# A helical minibinder against pyridoxamine 5'-phosphate oxidase

An exposed tryptophan juts from a helix at one end of this site, and a run of strands bearing phenylalanines stretches away from it. The target is pyridoxamine 5'-phosphate oxidase from Humibacillus sp. DSM 29435, and the binder has 76 residues. All structures and effects here come from a structure prediction model, with no binding measured.

Target sequence: MLSPPQCRERLESKEVGRVGWVSAHRPRILPVSYTCFDDFIVIRTVEGRTLSHLTRRAPVVFEVDDLDESGRRGWSVIVNGFSGSIVAPNEAALVWKSDLAQPWAPGQRPLLIAISIETITGRVFGS

Starting binder: NANEYRIELKHLALEMKLLAQAIAKNEEEAKKDPEQKEENEMIVEVLKELFNEAKKEYKEVKKLYEKAKAEEAAAQ

Predicted starting complex, target first:
Amino acid sequence: MLSPPQCRERLESKEVGRVGWVSAHRPRILPVSYTCFDDFIVIRTVEGRTLSHLTRRAPVVFEVDDLDESGRRGWSVIVNGFSGSIVAPNEAALVWKSDLAQPWAPGQRPLLIAISIETITGRVFGS
Amino acid sequence: NANEYRIELKHLALEMKLLAQAIAKNEEEAKKDPEQKEENEMIVEVLKELFNEAKKEYKEVKKLYEKAKAEEAAAQ
């Protein structure tokens, strides 16, 4: 088992992971591009309506790994936490620079999905 | 419940922190590029408005969190 600091190091070492959630009583999972900031996983993908449910507070799981070709050596890290949206400052700055910059309306703000890291665990395989 | 408010406060704090970093970045860029100074200062104004909205929401949720936390402690 990896310690929490070791899990954080592994999480920060990758740029693509999988987010899992429940919608309409069905489990869902998607690969997403991400970065870490403080106790959050921030998703950089702009997937349309599929990820819109994650802009609300919902329990989620996040997984990242690095396994060799056999699938028998490497590591995996699992995070449990809660989704939510935050304003995307870089996109807000870009919209302002365009002729279309206007006062924000609901549903038109540039948003990112952020997952709070409530628990983090990790395993090493074949060591 | 108090845990739901706690999580909301964490997301708002993250939002405020990212907005503060973006403000600082755009203020520094305004110093480096006089040709875009006015544009960067206008961007900073927009980001500050978003920051203040998040700060106001943070204060509102903080009150709900403290109330819920006190009610849960009294029930024990």

The binder's first helix lies across the target's Phe37, Phe40 and the strand from Phe82 to Val87. Its second helix meets that tryptophan, Trp96. Each design is compared with the baseline, the best sequence up to that point.

## p.Leu14Met/p.Glu15Asp/p.Leu19Met/p.Glu53His

In the first helix, Leu14 packs against the target's Phe37, Phe40 and Ile86, Glu15 against Ile86 and Val87, and Leu19 against Pro89. In the second, Glu53 pairs with target Arg109.

The combination is predicted to bind worse. Asp15 preserves the old contacts, but Met14 loses Ile86, and Met19 and His53 make no lasting contact. Lost packing and the missing salt bridge may both contribute.

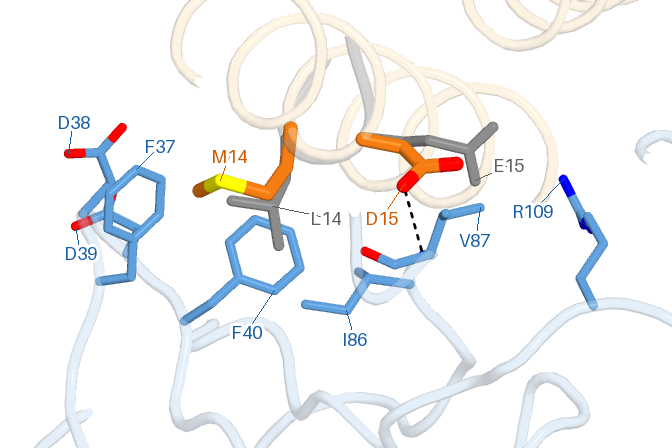
Binder p.Leu14Met/p.Glu15Asp near target Phe37, Phe40, Ile86 and Val87, with old side chains gray, new ones orange and target residues blue. Each close-up shows one of several predicted models, with close polar atoms joined by dashes; a bond that most other predictions lack is treated as absent in the text.

## p.Glu15Phe/p.Met42Leu/p.Ile43Trp/p.Leu47Lys

The binder's Glu15 hydrogen-bonds to the backbone of target Val87. On its second helix, Met42 touches the target's Trp96, Ile43 touches Ala93, Trp96 and Lys97, and Leu47 touches Pro89.

This design scores far below the baseline and cannot be placed reliably. Added bulk and a charge at a nonpolar contact are plausible causes, though no mutation is isolated.

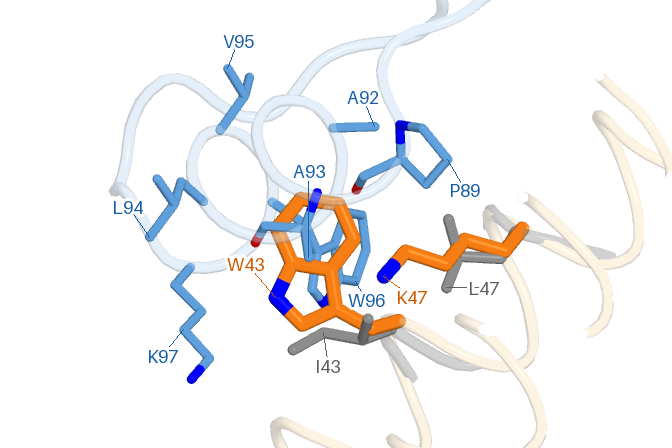
Binder p.Ile43Trp/p.Leu47Lys, overlaid on the earlier pose, near target Pro89, Ala93, Trp96 and Lys97.

## p.His11Asn

The binder's His11 rests against target Phe40, Arg57, Gly84 and Ala114, and hydrogen-bonds to the Phe82 backbone.

Asparagine is expected to reduce affinity. It only grazes Phe40 and the strand around Gly84. Glycine's lack of a side chain leaves room that a small amide probably fills less well than a ring.

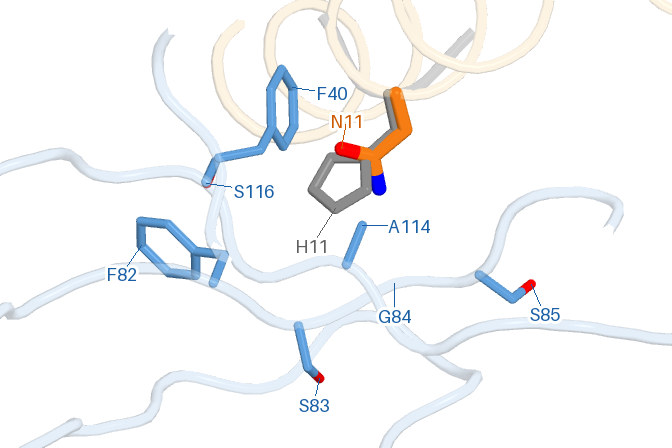
Binder p.His11Asn near target Phe40, Gly84 and Ala114.

## p.Lys10Trp/p.Ala22Trp/p.Ile43Met/p.Leu50Met

Binder Lys10 lies on the target's Phe40 and pairs with Glu118. Ala22 touches target Pro89, Ile43 meets the Trp96 helix, and Leu50 contacts target Trp104 and Arg109.

The calculation strongly disfavors the set and finds no dependable pose. The tryptophans may crowd the interface, and one removes a salt bridge, but their effects cannot be separated from those of the methionines.

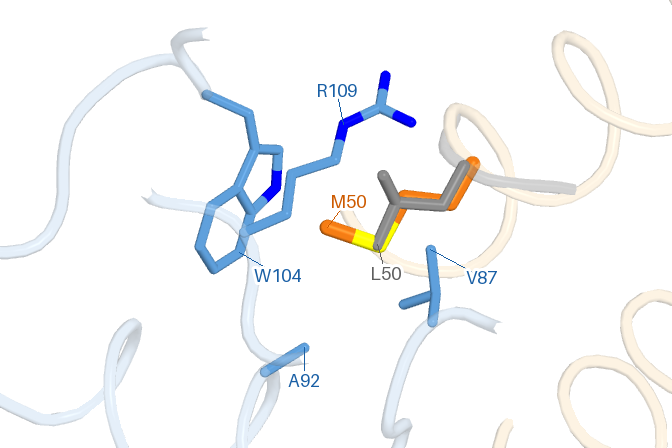
Binder p.Leu50Met, overlaid on the earlier pose, near target Trp104 and Arg109.

## p.Glu29Lys

Glu29, late in the binder's first helix, has no stable contact with the target.

The charge reversal is computed to be favorable and enters the baseline. Lys29 is also out of contact. Elsewhere, target Arg57 gains a salt bridge with binder Glu4 and loses touch with His11. The contacts do not clearly explain the gain, although lysine might suit the acidic binder's charge balance.

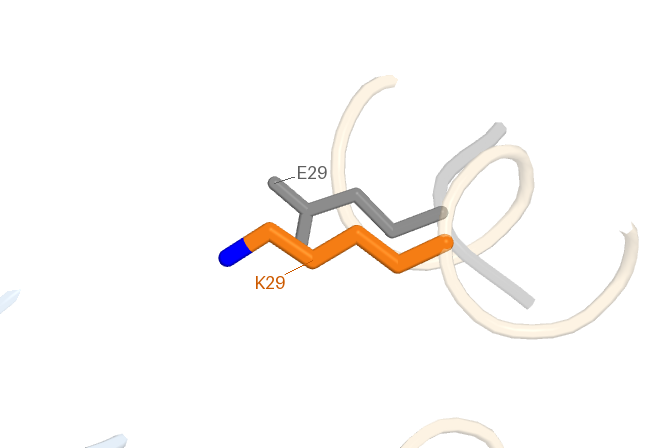
Binder p.Glu29Lys, with no target residue near enough to draw.

## p.Lys17Leu

The binder's Lys17 lays its hydrocarbon stem on target Phe37 and pairs its charged tip with Asp38.

Leucine scores below the baseline. It keeps the Phe37 contact but cannot form the salt bridge, suggesting that both parts of lysine are useful here.

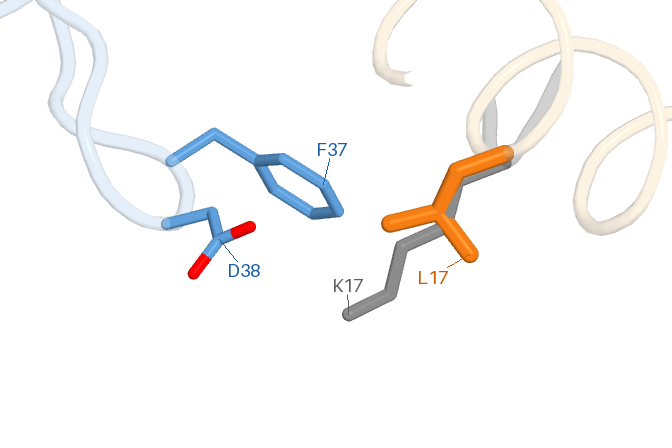
Binder p.Lys17Leu beside target Phe37 and Asp38.

## p.His11Lys

In the current baseline, binder His11 contacts the target's Phe40, Gly84, Ile86 and Ala114, with a hydrogen bond to the Ala114 backbone.

Lysine is predicted to bind worse. It bonds to the backbone of target Ser85 but leaves Gly84 and Ala114, while binder Lys10 switches from target Glu118 to Asp39. A flexible, charged chain seems a poor substitute for a flat ring.

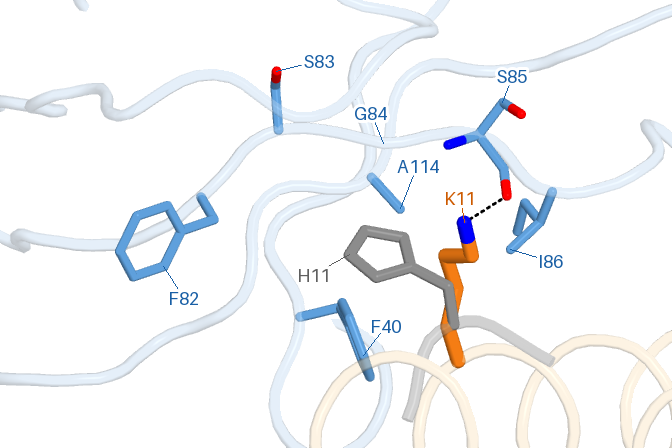
Binder p.His11Lys near target Phe40, Gly84, Ser85 and Ala114.

## p.Leu18His

Leu18, in the binder's first helix, packs against target Phe37.

Histidine is expected to reduce affinity sharply. It contacts the target's Ile86 and Pro89 instead of Phe37. Placing polar ring nitrogens among these hydrophobic side chains probably costs hydration without supplying a bonding partner.

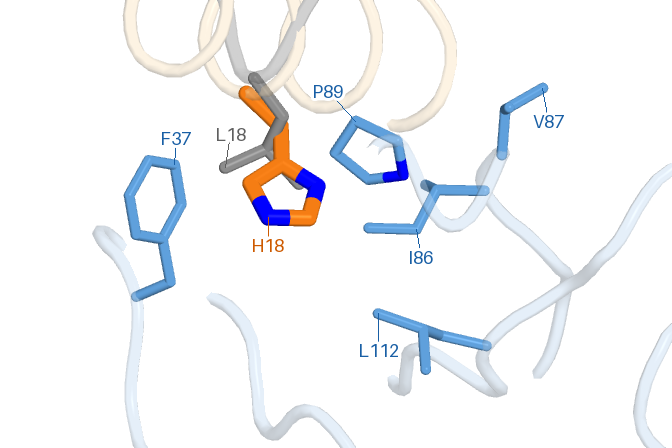
Binder p.Leu18His among target Phe37, Ile86 and Pro89.

## p.Met42Tyr

The binder's Met42 leans on target Trp96.

Tyrosine scores level with the baseline, so methionine stays. The new ring also touches Trp96, which suggests that either side chain can cover this exposed surface.

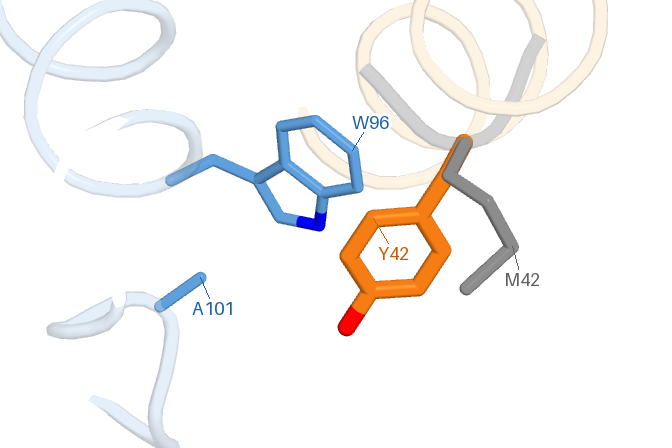
Binder p.Met42Tyr beside target Trp96.

## p.His11Ser/p.Glu15Lys/p.Glu49Asp/p.Leu50Ile

Binder His11 sits between the target's Phe40 and Gly84, and Glu15 contacts Ile86 and Val87. In the second helix, Glu49 has no regular partner and Leu50 touches target Trp104.

The result is computed to be highly unfavorable, with no reliable placement. Losing the ring at position 11 fits the earlier single mutations, but the other changes may matter too.

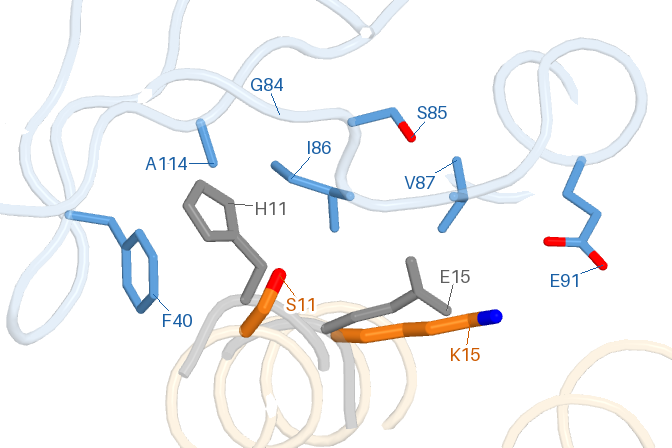
Binder p.His11Ser/p.Glu15Lys near target Phe40, Gly84, Ile86 and Val87.

## p.Ile7His

Early in the binder's first helix, Ile7 packs against target Arg57, Phe82 and Glu118.

The calculation disfavors histidine. It retains Arg57 and Phe82 and bonds to the backbone of target Ser83, but binder Glu4 and Arg6 lose their salt bridges. The new hydrogen bond apparently does not repay that disturbance.

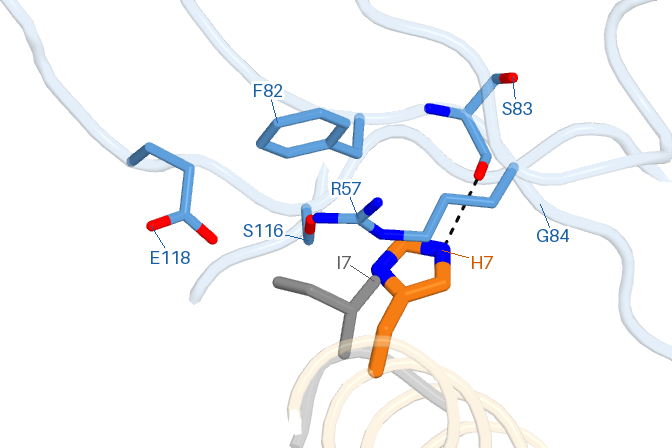
Binder p.Ile7His near target Arg57, Phe82, Ser83 and Glu118.

## p.Leu18Phe/p.Leu19Pro/p.Ile43Met/p.Leu47Met

The binder's Leu18 touches target Phe37, Leu19 and Leu47 touch Pro89, and Ile43 lies against the Trp96 helix.

Predicted affinity is essentially unchanged, and the baseline stands. The binder shifts: Phe18 reaches the target's Phe37, Ile86 and Val95, both methionines meet Trp104, and Pro19 is out of contact. New hydrophobic packing may offset the lost contacts and proline's usual strain on a helix.

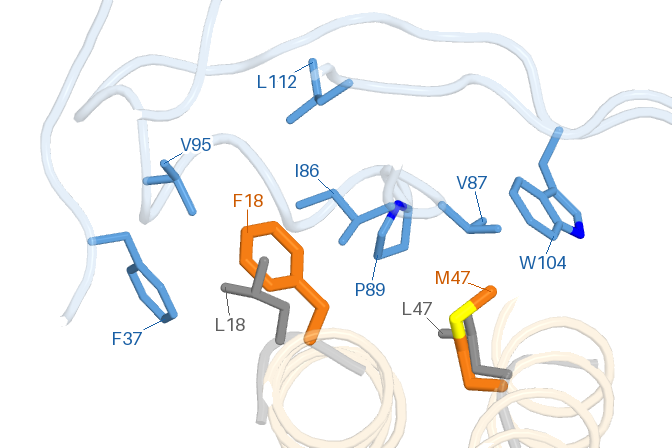
Binder p.Leu18Phe/p.Leu47Met near target Phe37, Ile86, Val95 and Trp104, with the old binder overlaid on the new pose.

## p.Glu4Ala/p.Gln36Lys/p.Lys56Glu/p.Glu60Arg

Binder Glu4 forms a salt bridge with target Arg57. Gln36 in the binder's loop, and Lys56 and Glu60 in its second helix, make no sustained target contact.

This set is predicted to bind better and becomes the baseline. Ala4 still touches Arg57, without the salt bridge, and the other new residues remain off the interface. The contacts offer no explanation, and no single mutation can take the credit.

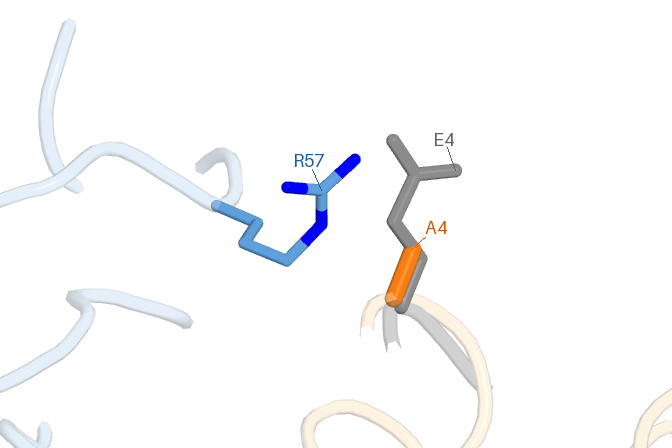
Binder p.Glu4Ala beside target Arg57.

## p.Asn3Glu

Asn3, at the start of the binder's first helix, just brushes target Phe82.

Glutamate makes no appreciable difference to the calculation and is not kept. It lies near the like charge of target Glu118, but water may screen the repulsion at this edge.

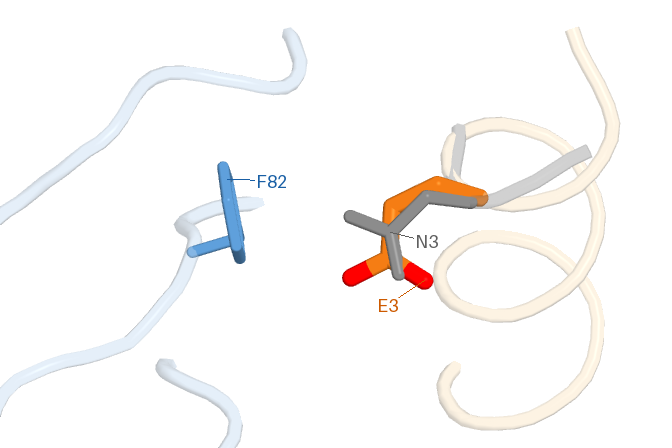
Binder p.Asn3Glu near target Phe82.

## p.Leu14Met

This mutation now appears alone, replacing the binder leucine that packs against target Phe37, Phe40 and Ile86.

Methionine scores below the baseline. It reaches the same partners, but binder Lys10 loses target Phe40 and His11 loses a backbone hydrogen bond. Leucine's branched shape may seat the helix more snugly.

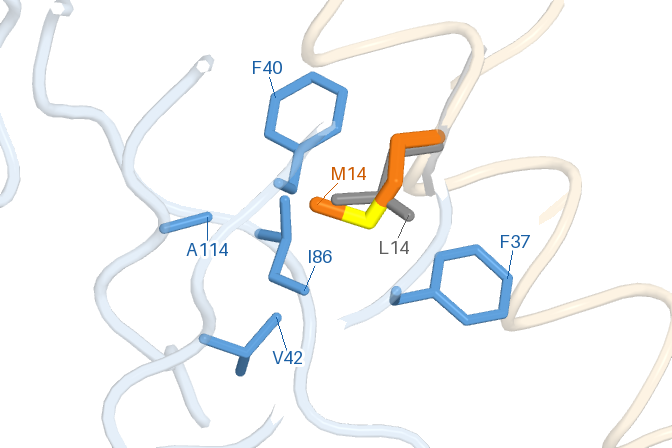
Binder p.Leu14Met among target Phe37, Phe40 and Ile86.

## p.His11Phe

Binder His11 now packs against the target's Phe40, Gly84, Ile86 and Ala114, and hydrogen-bonds to the Gly84 and Ala114 backbones.

Phenylalanine is expected to enhance affinity and is carried forward. It gives up those bonds and Ile86, keeps the other partners, and adds target Arg57, Ser83 and Ser116. Binder Glu8 also pairs with Arg57. Together with the asparagine and lysine results, this suggests that covering the patch with a ring matters more than hydrogen bonding.

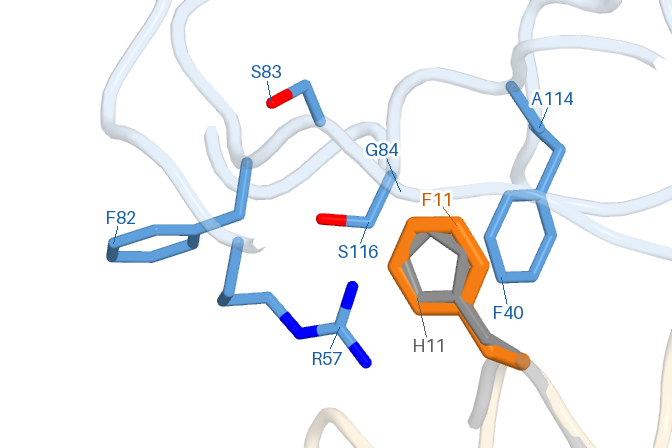
Binder p.His11Phe against target Phe40, Arg57, Ser83, Gly84, Ala114 and Ser116.

## What the target asks of a binder

The best design carries p.Glu4Ala/p.His11Phe/p.Glu29Lys/p.Gln36Lys/p.Lys56Glu/p.Glu60Arg. It scores far above the start, and its interface is predicted with confidence.

Final binder: NANAYRIELKFLALEMKLLAQAIAKNEEKAKKDPEKKEENEMIVEVLKELFNEAKEEYKRVKKLYEKAKAEEAAAQ

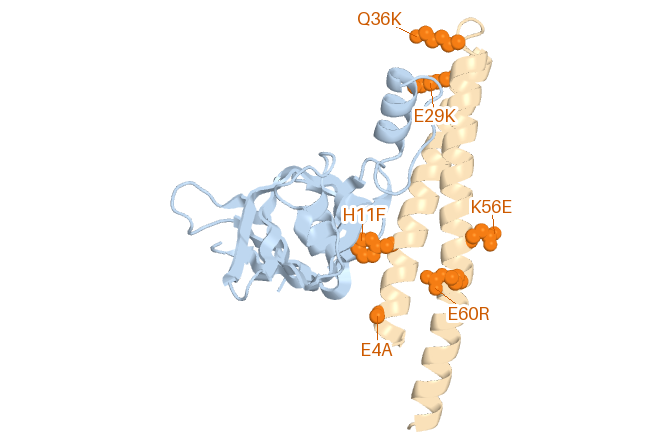
The final complex, with the target pale blue, the binder pale orange and side chains that differ from the start as orange spheres.

The predictions favor a nonpolar stripe along the binder's first helix: isoleucine at 7 against target Phe82, phenylalanine at 11 over Phe40 and Gly84, leucine at 14 among Phe37, Phe40 and Ile86, and a hydrophobic residue at 18 beside Phe37. The second helix covers target Trp96 with Ile43, Val46 and position 42, where methionine and tyrosine score alike.

Complementary charges border this core. Binder Lys17 with target Asp38 has the most direct support. The model also pairs binder Arg6 and Lys10 with target Glu118, Glu8 with Arg57, Glu39 with Lys97, and Glu53 with Arg109. Surface charges away from the interface may help, for reasons the contacts do not reveal.

The calculations argue against histidine at binder positions 7 and 18, asparagine or lysine at 11, methionine at 14 and leucine at 17. They also discourage changing several interface residues at once when the set introduces tryptophans or puts lysine in place of an existing contact.